# Interface edits in a nanobody against the sorting nexin-4 PX domain

The target is the PX domain of sorting nexin-4 from *Emericella nidulans*.

Target sequence: VLECRVDTPIKENDGTKDAYISYLVTTHTDFKSFQKADFTVRRRFTDFVFLYKTLYREYPACAVPPLPDKHKMEYVRGDRFGAEFTTRRAWSLHRFLKRLTLHPVLRRAPLLAIFLESPDWNA

Starting nanobody, numbered sequentially: EVQLVESGGGLVQPGGSLTLSCAASGFTFSNYDMAWYRQAPGKKRELVAYITSKGSTSYMDSVKGRFTISRDNAKNSVYLQMNSLRAEDTAVYYCAKEPNPYSSSPDGRQRYWGQGTLVTVSS

Predicted structure:
């Protein structure tokens, strides 16, 4: 099993020009290749974009699940920190990650494993 | 044993260029993803550029268009070409062998870091 959840948006660096939203990514796995069976990291939207673009380029024969269009998400200007926007985005990221973990080839990508577990992923 | 040795750091003026090199040994280089990370004083280490074992590349947004990661599997080396350097690029840059959590080898499942090479961008 490799099961993931994306939830709990939190505003980081609140009150600064560098403010952003992070999302909690929770993983449960019985694969012994991971260091733990249960672990969490926080990731921001641009980290998911990085993951998506790399997988898209690396696996051209696979139907890599889409992310929401970055430009259309920017239409939700000024309220990108609001609960409605961040909850909707968390749901979209959850579905994206769930589809990756269910894909027989993509679930084994080293970058996905690093994305789920690494404390040093700060793109 | 796994060794990563970075070189090419130094002092450069804004707008300048540097090429970082990382010589790898002690593992089957062509089987693993590689990356460059950086750590500015008082900040967390952050992913800068990523290259898969098959050669697909990805970059954090702040360096996209200015930095290029490449690898030469015949020389067991990874490179970071840095152009249009800015003061905010000042950091210690680390080469990393990225883990493959699905590897049967303990070394294959573990991330390894080089000692770092300092890049200072100052007028």

All structures and effects on binding are a prediction model's estimates, not measurements.

## CDR2 and the neighboring loops

Step 1 makes Y50T in CDR2, where binder Tyr50 rests against target Phe50, Leu111 and Ile114. Computed binding is far weaker, so the starting design remains the baseline. The variant cannot be placed reliably, probably because threonine is too short to cover this hydrophobic patch.

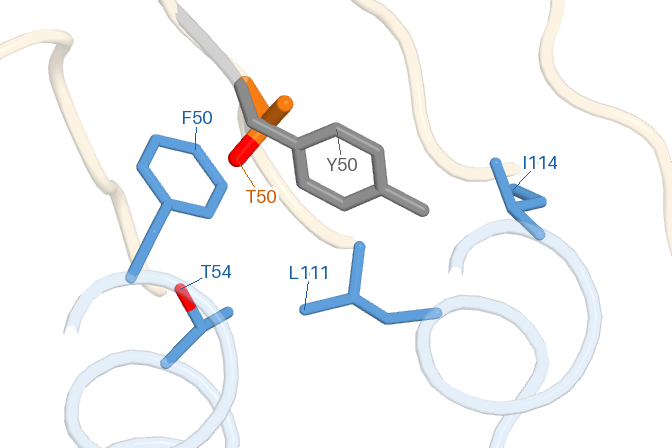
Y50T is overlaid on the earlier pose, with the old side chain gray, the new one orange, and target Phe50, Leu111 and Ile114 blue. Throughout, dashed lines are the polar contacts of just the one model drawn; only those that persist from model to model count as bonds in the text.

Step 2 combines D33E in CDR1 with S58Y in CDR2. Binder Asp33 only grazes target Pro110 and Leu111, while binder Ser58 touches target Phe50 and hydrogen-bonds to Thr54. Grafting both onto the baseline is predicted to loosen its grip greatly. No dependable pose emerges; either larger side chain might crowd the interface.

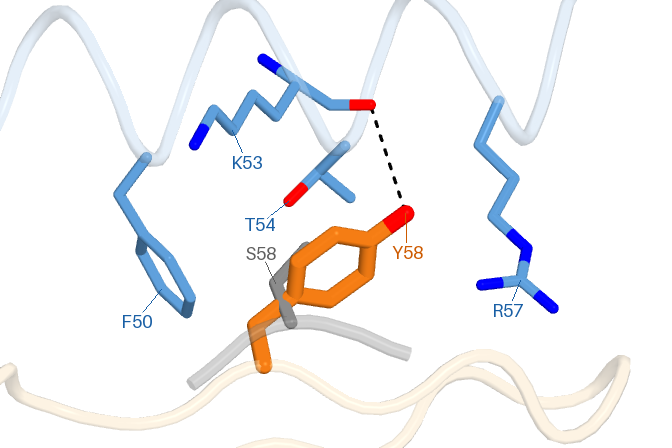
S58Y is shown with target Phe50, Lys53, Thr54 and Arg57.

Step 3 pairs S56K in CDR2 with P99W in CDR3. Binder Ser56 hydrogen-bonds to target Glu58, and binder Pro99 lies against target Ile114. In this variant, predicted recognition is far poorer. Its placement is uncertain, but losing a short hydrogen-bond donor or replacing a loop-stiffening proline with a bulky ring could be responsible.

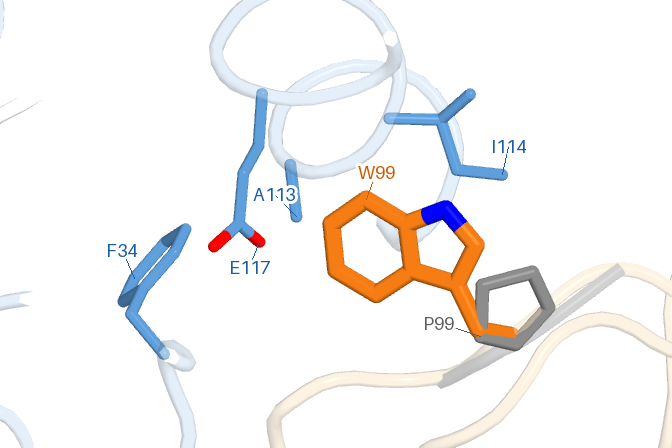
P99W is overlaid on the earlier pose near target Phe34, Ala113 and Ile114.

## The CDR3 tip

Step 4 introduces P101A and Y102F. Binder Pro101 touches target Ser33 and Ala113, with a backbone hydrogen bond to Ser33. Binder Tyr102 lies against target Phe31 and Arg108 and hydrogen-bonds to the Arg107 backbone. As modeled, the pair appears to enhance binding, and it becomes the baseline.

Ala101 keeps the backbone bond and meets target Phe34, while Phe102 keeps the ring contacts without the hydrogen bond. The binder framework also gains contacts: Leu47 forms a backbone hydrogen bond with target Trp121, Met60 touches that tryptophan, and Glu46 reaches target Ala123. The altered tip may let the nanobody seat better, though neither edit can be credited alone.

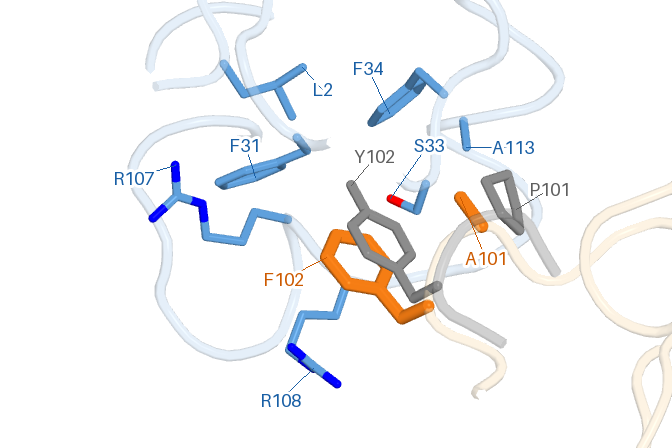
P101A and Y102F are shown with target Phe31, Ser33, Phe34, Arg107, Arg108 and Ala113.

Step 5 makes F102W, enlarging the ring that contacts target Phe31 and Arg108. Relative to the baseline, it is expected to bind about the same, and it is not kept. Tryptophan has the same partners, so its extra surface apparently adds little here. Binder Glu46 loses contact with target Ala123.

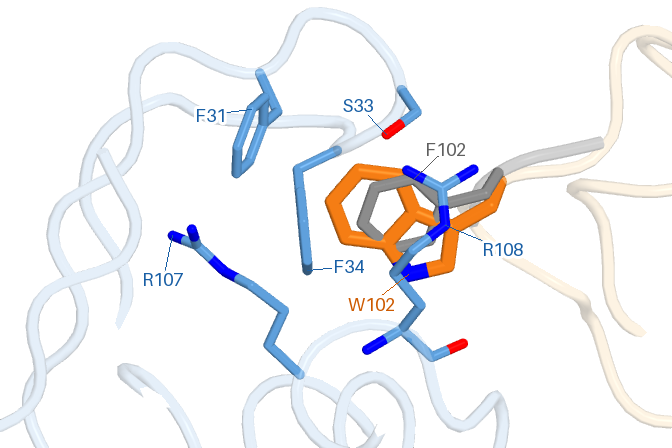
F102W is shown with target Phe31, Phe34 and Arg108.

## CDR2 and CDR3 along the target helices

Step 6 combines T52S and E98Q. Binder Thr52 both touches and hydrogen-bonds to target Glu58, and binder Glu98 rests on target Ile114. The computed result is much weaker binding. With no reliable pose, the cause is unresolved: threonine's methyl group may orient its hydroxyl, or the glutamate's charge may help organize CDR3.

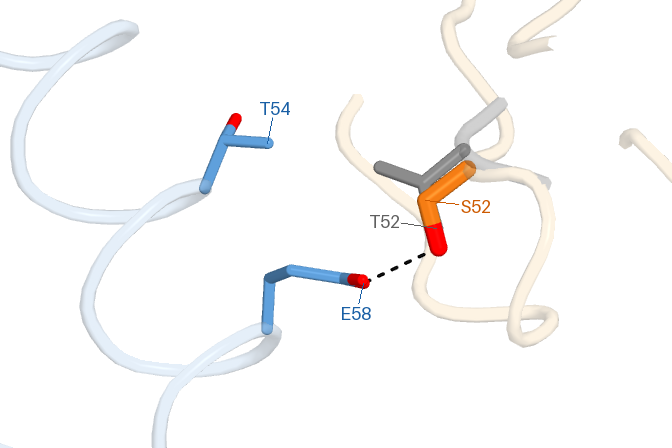
T52S is shown with target Thr54 and Glu58.

Step 7 pairs E98Q with F102Y, changing the binder residues that touch target Ile114 and target Phe31 and Arg108, respectively. Adding these to the baseline greatly loosens its predicted grip. Gln98 still meets target Ile114, and Tyr102 regains the bond to the target Arg107 backbone. In the framework, Arg45 trades a salt bridge with target Asp120 for a backbone bond to target Ala123, and the Trp121 contacts gained in step 4 disappear. This rearrangement may outweigh the recovered bond.

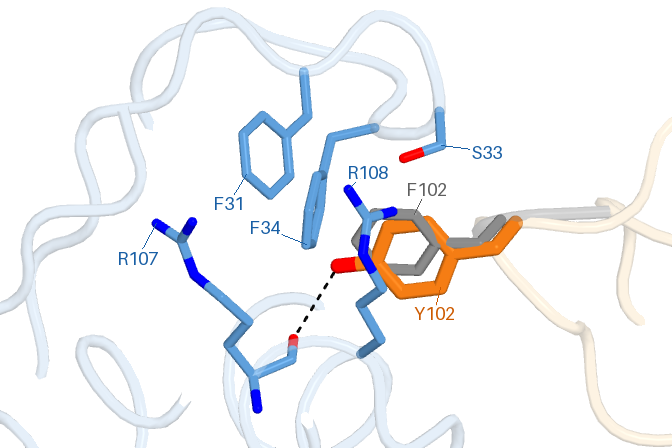
F102Y is shown with target Phe31, Arg107 and Arg108.

Step 8 introduces S58Y and A101P. Binder Ser58 contacts target Phe50 and Thr54, and binder Ala101 contacts target Ser33 and Phe34. Modeled recognition is poorer in this variant. The pose shifts: Tyr58 reaches target Leu111 and hydrogen-bonds to Glu58, while Pro101 moves onto target Tyr59, Val105, Arg108 and Pro110. Target Asp120 loses binder Tyr37 and Arg45 and lies near the like-charged binder Glu46, which plausibly offsets the new contacts.

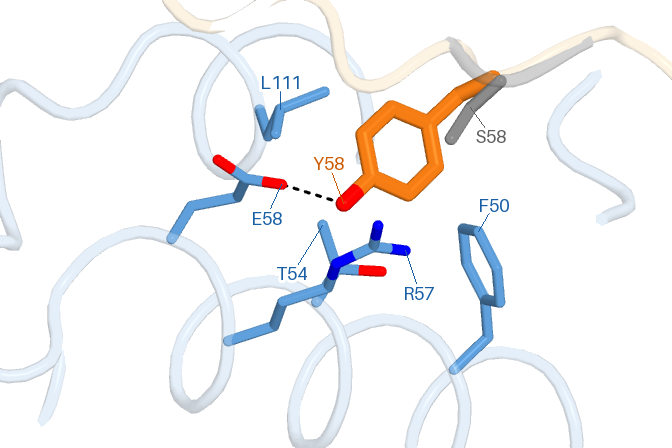
S58Y is shown with the old binder overlaid on the new pose, near target Phe50, Thr54, Glu58 and Leu111.

Step 9 makes S56E and N100V, where binder Ser56 hydrogen-bonds to target Glu58 and binder Asn100 touches target Pro110. The modeled pair appears to impair binding severely. No trustworthy pose results. Repulsion between the new glutamate and target Glu58 is plausible, although the valine may also contribute.

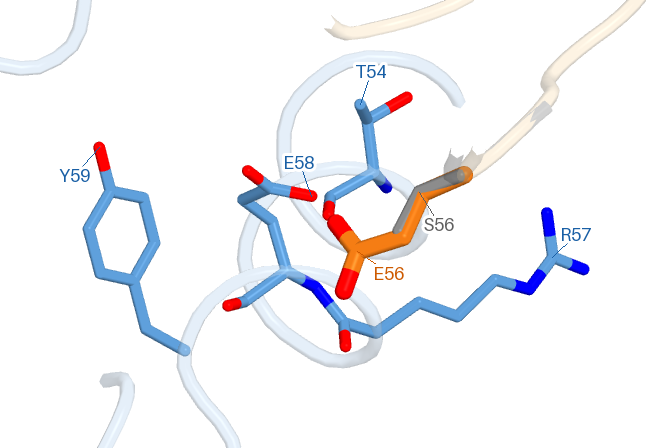
S56E is overlaid on the earlier pose near target Arg57 and Glu58.

## Contacts around target Phe34 and Arg108

Step 10 combines T57D and A101V. Binder Thr57 makes a backbone hydrogen bond to target Arg57; binder Ala101 makes one to target Ser33 and touches Phe34. Relative to the baseline, the variant is predicted to bind better, and both edits are carried forward. The backbone bonds persist, and Val101 fits against target Ser33, Phe34 and Ala113. Fuller packing may help, as may the negative charge of Asp57 near target Arg57, but their effects are not separated.

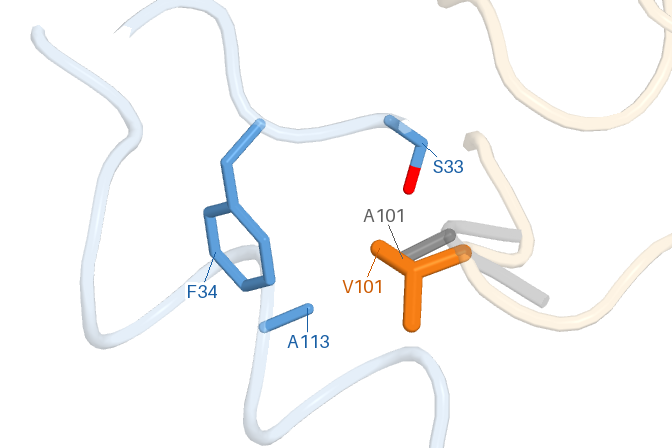
A101V is shown with target Ser33, Phe34 and Ala113.

Step 11 introduces S56G and F102H, replacing the serine bonded to target Glu58 and the ring against target Phe31 and Arg108. Computed binding is far weaker. Gly56 makes no lasting contact, and His102 hydrogen-bonds to the target Arg108 backbone but leaves Phe31. Binder Arg45 also loses its salt bridge to target Asp120. The missing hydroxyl, a more flexible CDR2 or the more polar ring could each matter.

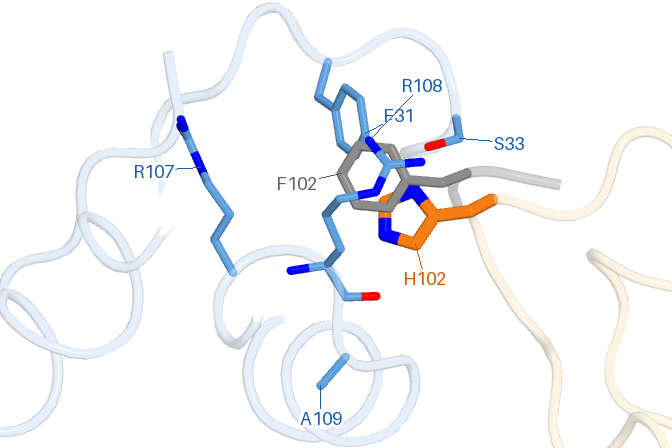
F102H is shown with target Phe31, Arg107 and Arg108.

Step 12 makes F102W, again at the contact with target Phe31 and Arg108. Grafting it onto the current baseline improves the predicted grip, and it is kept. Trp102 retains both partners, adds target Phe34 and hydrogen-bonds to the Arg108 backbone. Because the same edit is neutral in step 5, its benefit seems to depend on the step 10 edits, perhaps through neighboring Val101 positioning the indole.

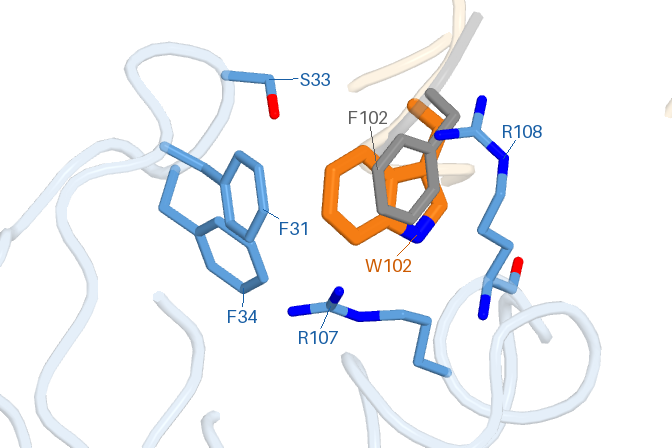
F102W is shown with target Phe31, Ser33, Phe34 and Arg108.

## Polar contacts at target Thr54 and Asp120

Step 13 pairs S58Y with R109Y in CDR3. Binder Ser58 now touches target Phe50 and hydrogen-bonds to Thr54 and Arg57, while binder Arg109 touches target Ser33. Predicted recognition is much poorer. Tyr58 lies along the helix but exchanges those hydrogen bonds for one to target Glu58, and Tyr109 still meets target Ser33. The salt bridge from binder Arg45 to target Asp120 is lost. Added packing apparently fails to replace the polar contacts.

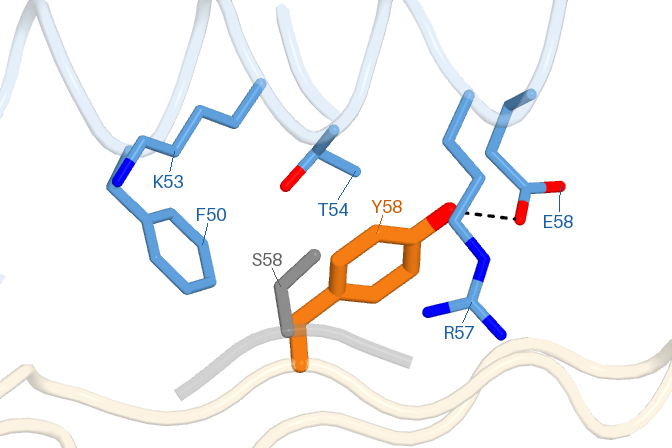
S58Y is shown with target Phe50, Thr54, Arg57 and Glu58.

Step 14 makes S58T at the same serine, beside target Phe50, Thr54 and Arg57. It is expected to bind about as well as the baseline, which stays unchanged. Thr58 keeps the Phe50 contact and Thr54 bond but loses the Arg57 bond, while binder Tyr50 gains contact with target Thr54. Either small hydroxyl side chain seems to fit.

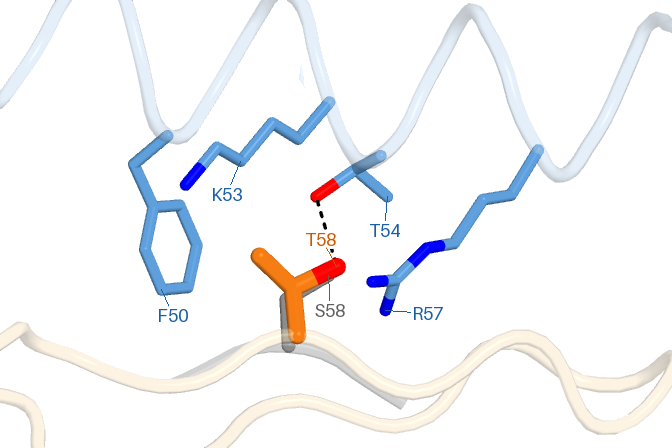
S58T is shown with target Phe50, Thr54 and Arg57.

Step 15 combines R109S and R111E in CDR3. Binder Arg109 touches target Ser33, and binder Arg111 hydrogen-bonds to target Ser118 and forms a salt bridge with Asp120. As modeled, the pair appears to impair binding greatly. The variant has no reliable placement, possibly because the charge reversal turns attraction to target Asp120 into repulsion, though R109S may share the cost.

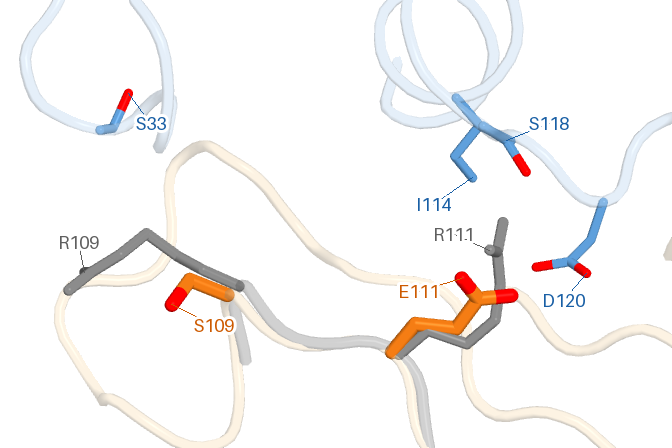
R109S and R111E are overlaid on the earlier pose near target Ser33, Ser118 and Asp120.

## The whole interface

The best design comes from step 12. It carries T57D, P101V and Y102W and is predicted to bind far better than the start.

Final sequence: EVQLVESGGGLVQPGGSLTLSCAASGFTFSNYDMAWYRQAPGKKRELVAYITSKGSDSYMDSVKGRFTISRDNAKNSVYLQMNSLRAEDTAVYYCAKEPNVWSSSPDGRQRYWGQGTLVTVSS

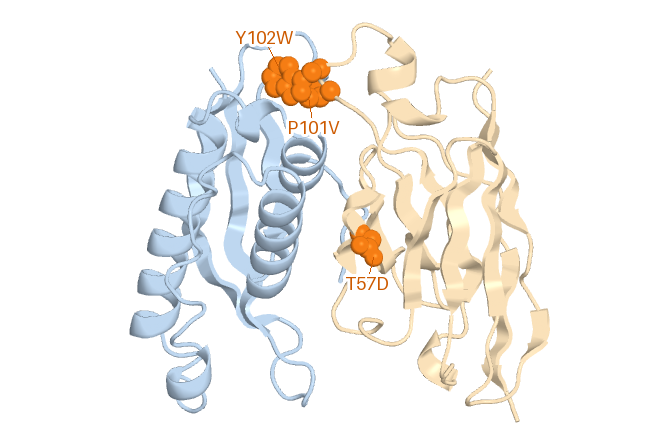
The final complex shows the target in pale blue and the binder in pale orange, with side chains that differ from the start as orange spheres.

The predictions favor a large aromatic residue at binder position 50, covering target Phe50, Leu111 and Ile114. They also favor a hydrophobic CDR3 tip, with Val101 and Trp102 against target Phe31, Phe34, Arg108 and Ala113. In CDR2, they favor keeping small hydroxyl side chains: Thr52 and Ser56 for target Glu58, and serine or threonine at 58 for target Thr54. Aspartate is accommodated at binder position 57. Binder Arg45 and Arg111 complement target Asp120, while binder Leu47 and Met60 cover target Phe50 and Trp121.

The clearest edit to avoid is shrinking binder Tyr50 to threonine. Tyrosine at 58, replacement of Ser56 and E98Q recur in variants with weaker predicted binding, while histidine at 102 and glutamate at 111 each appear in one. All of these come paired with other edits, so their individual costs remain uncertain.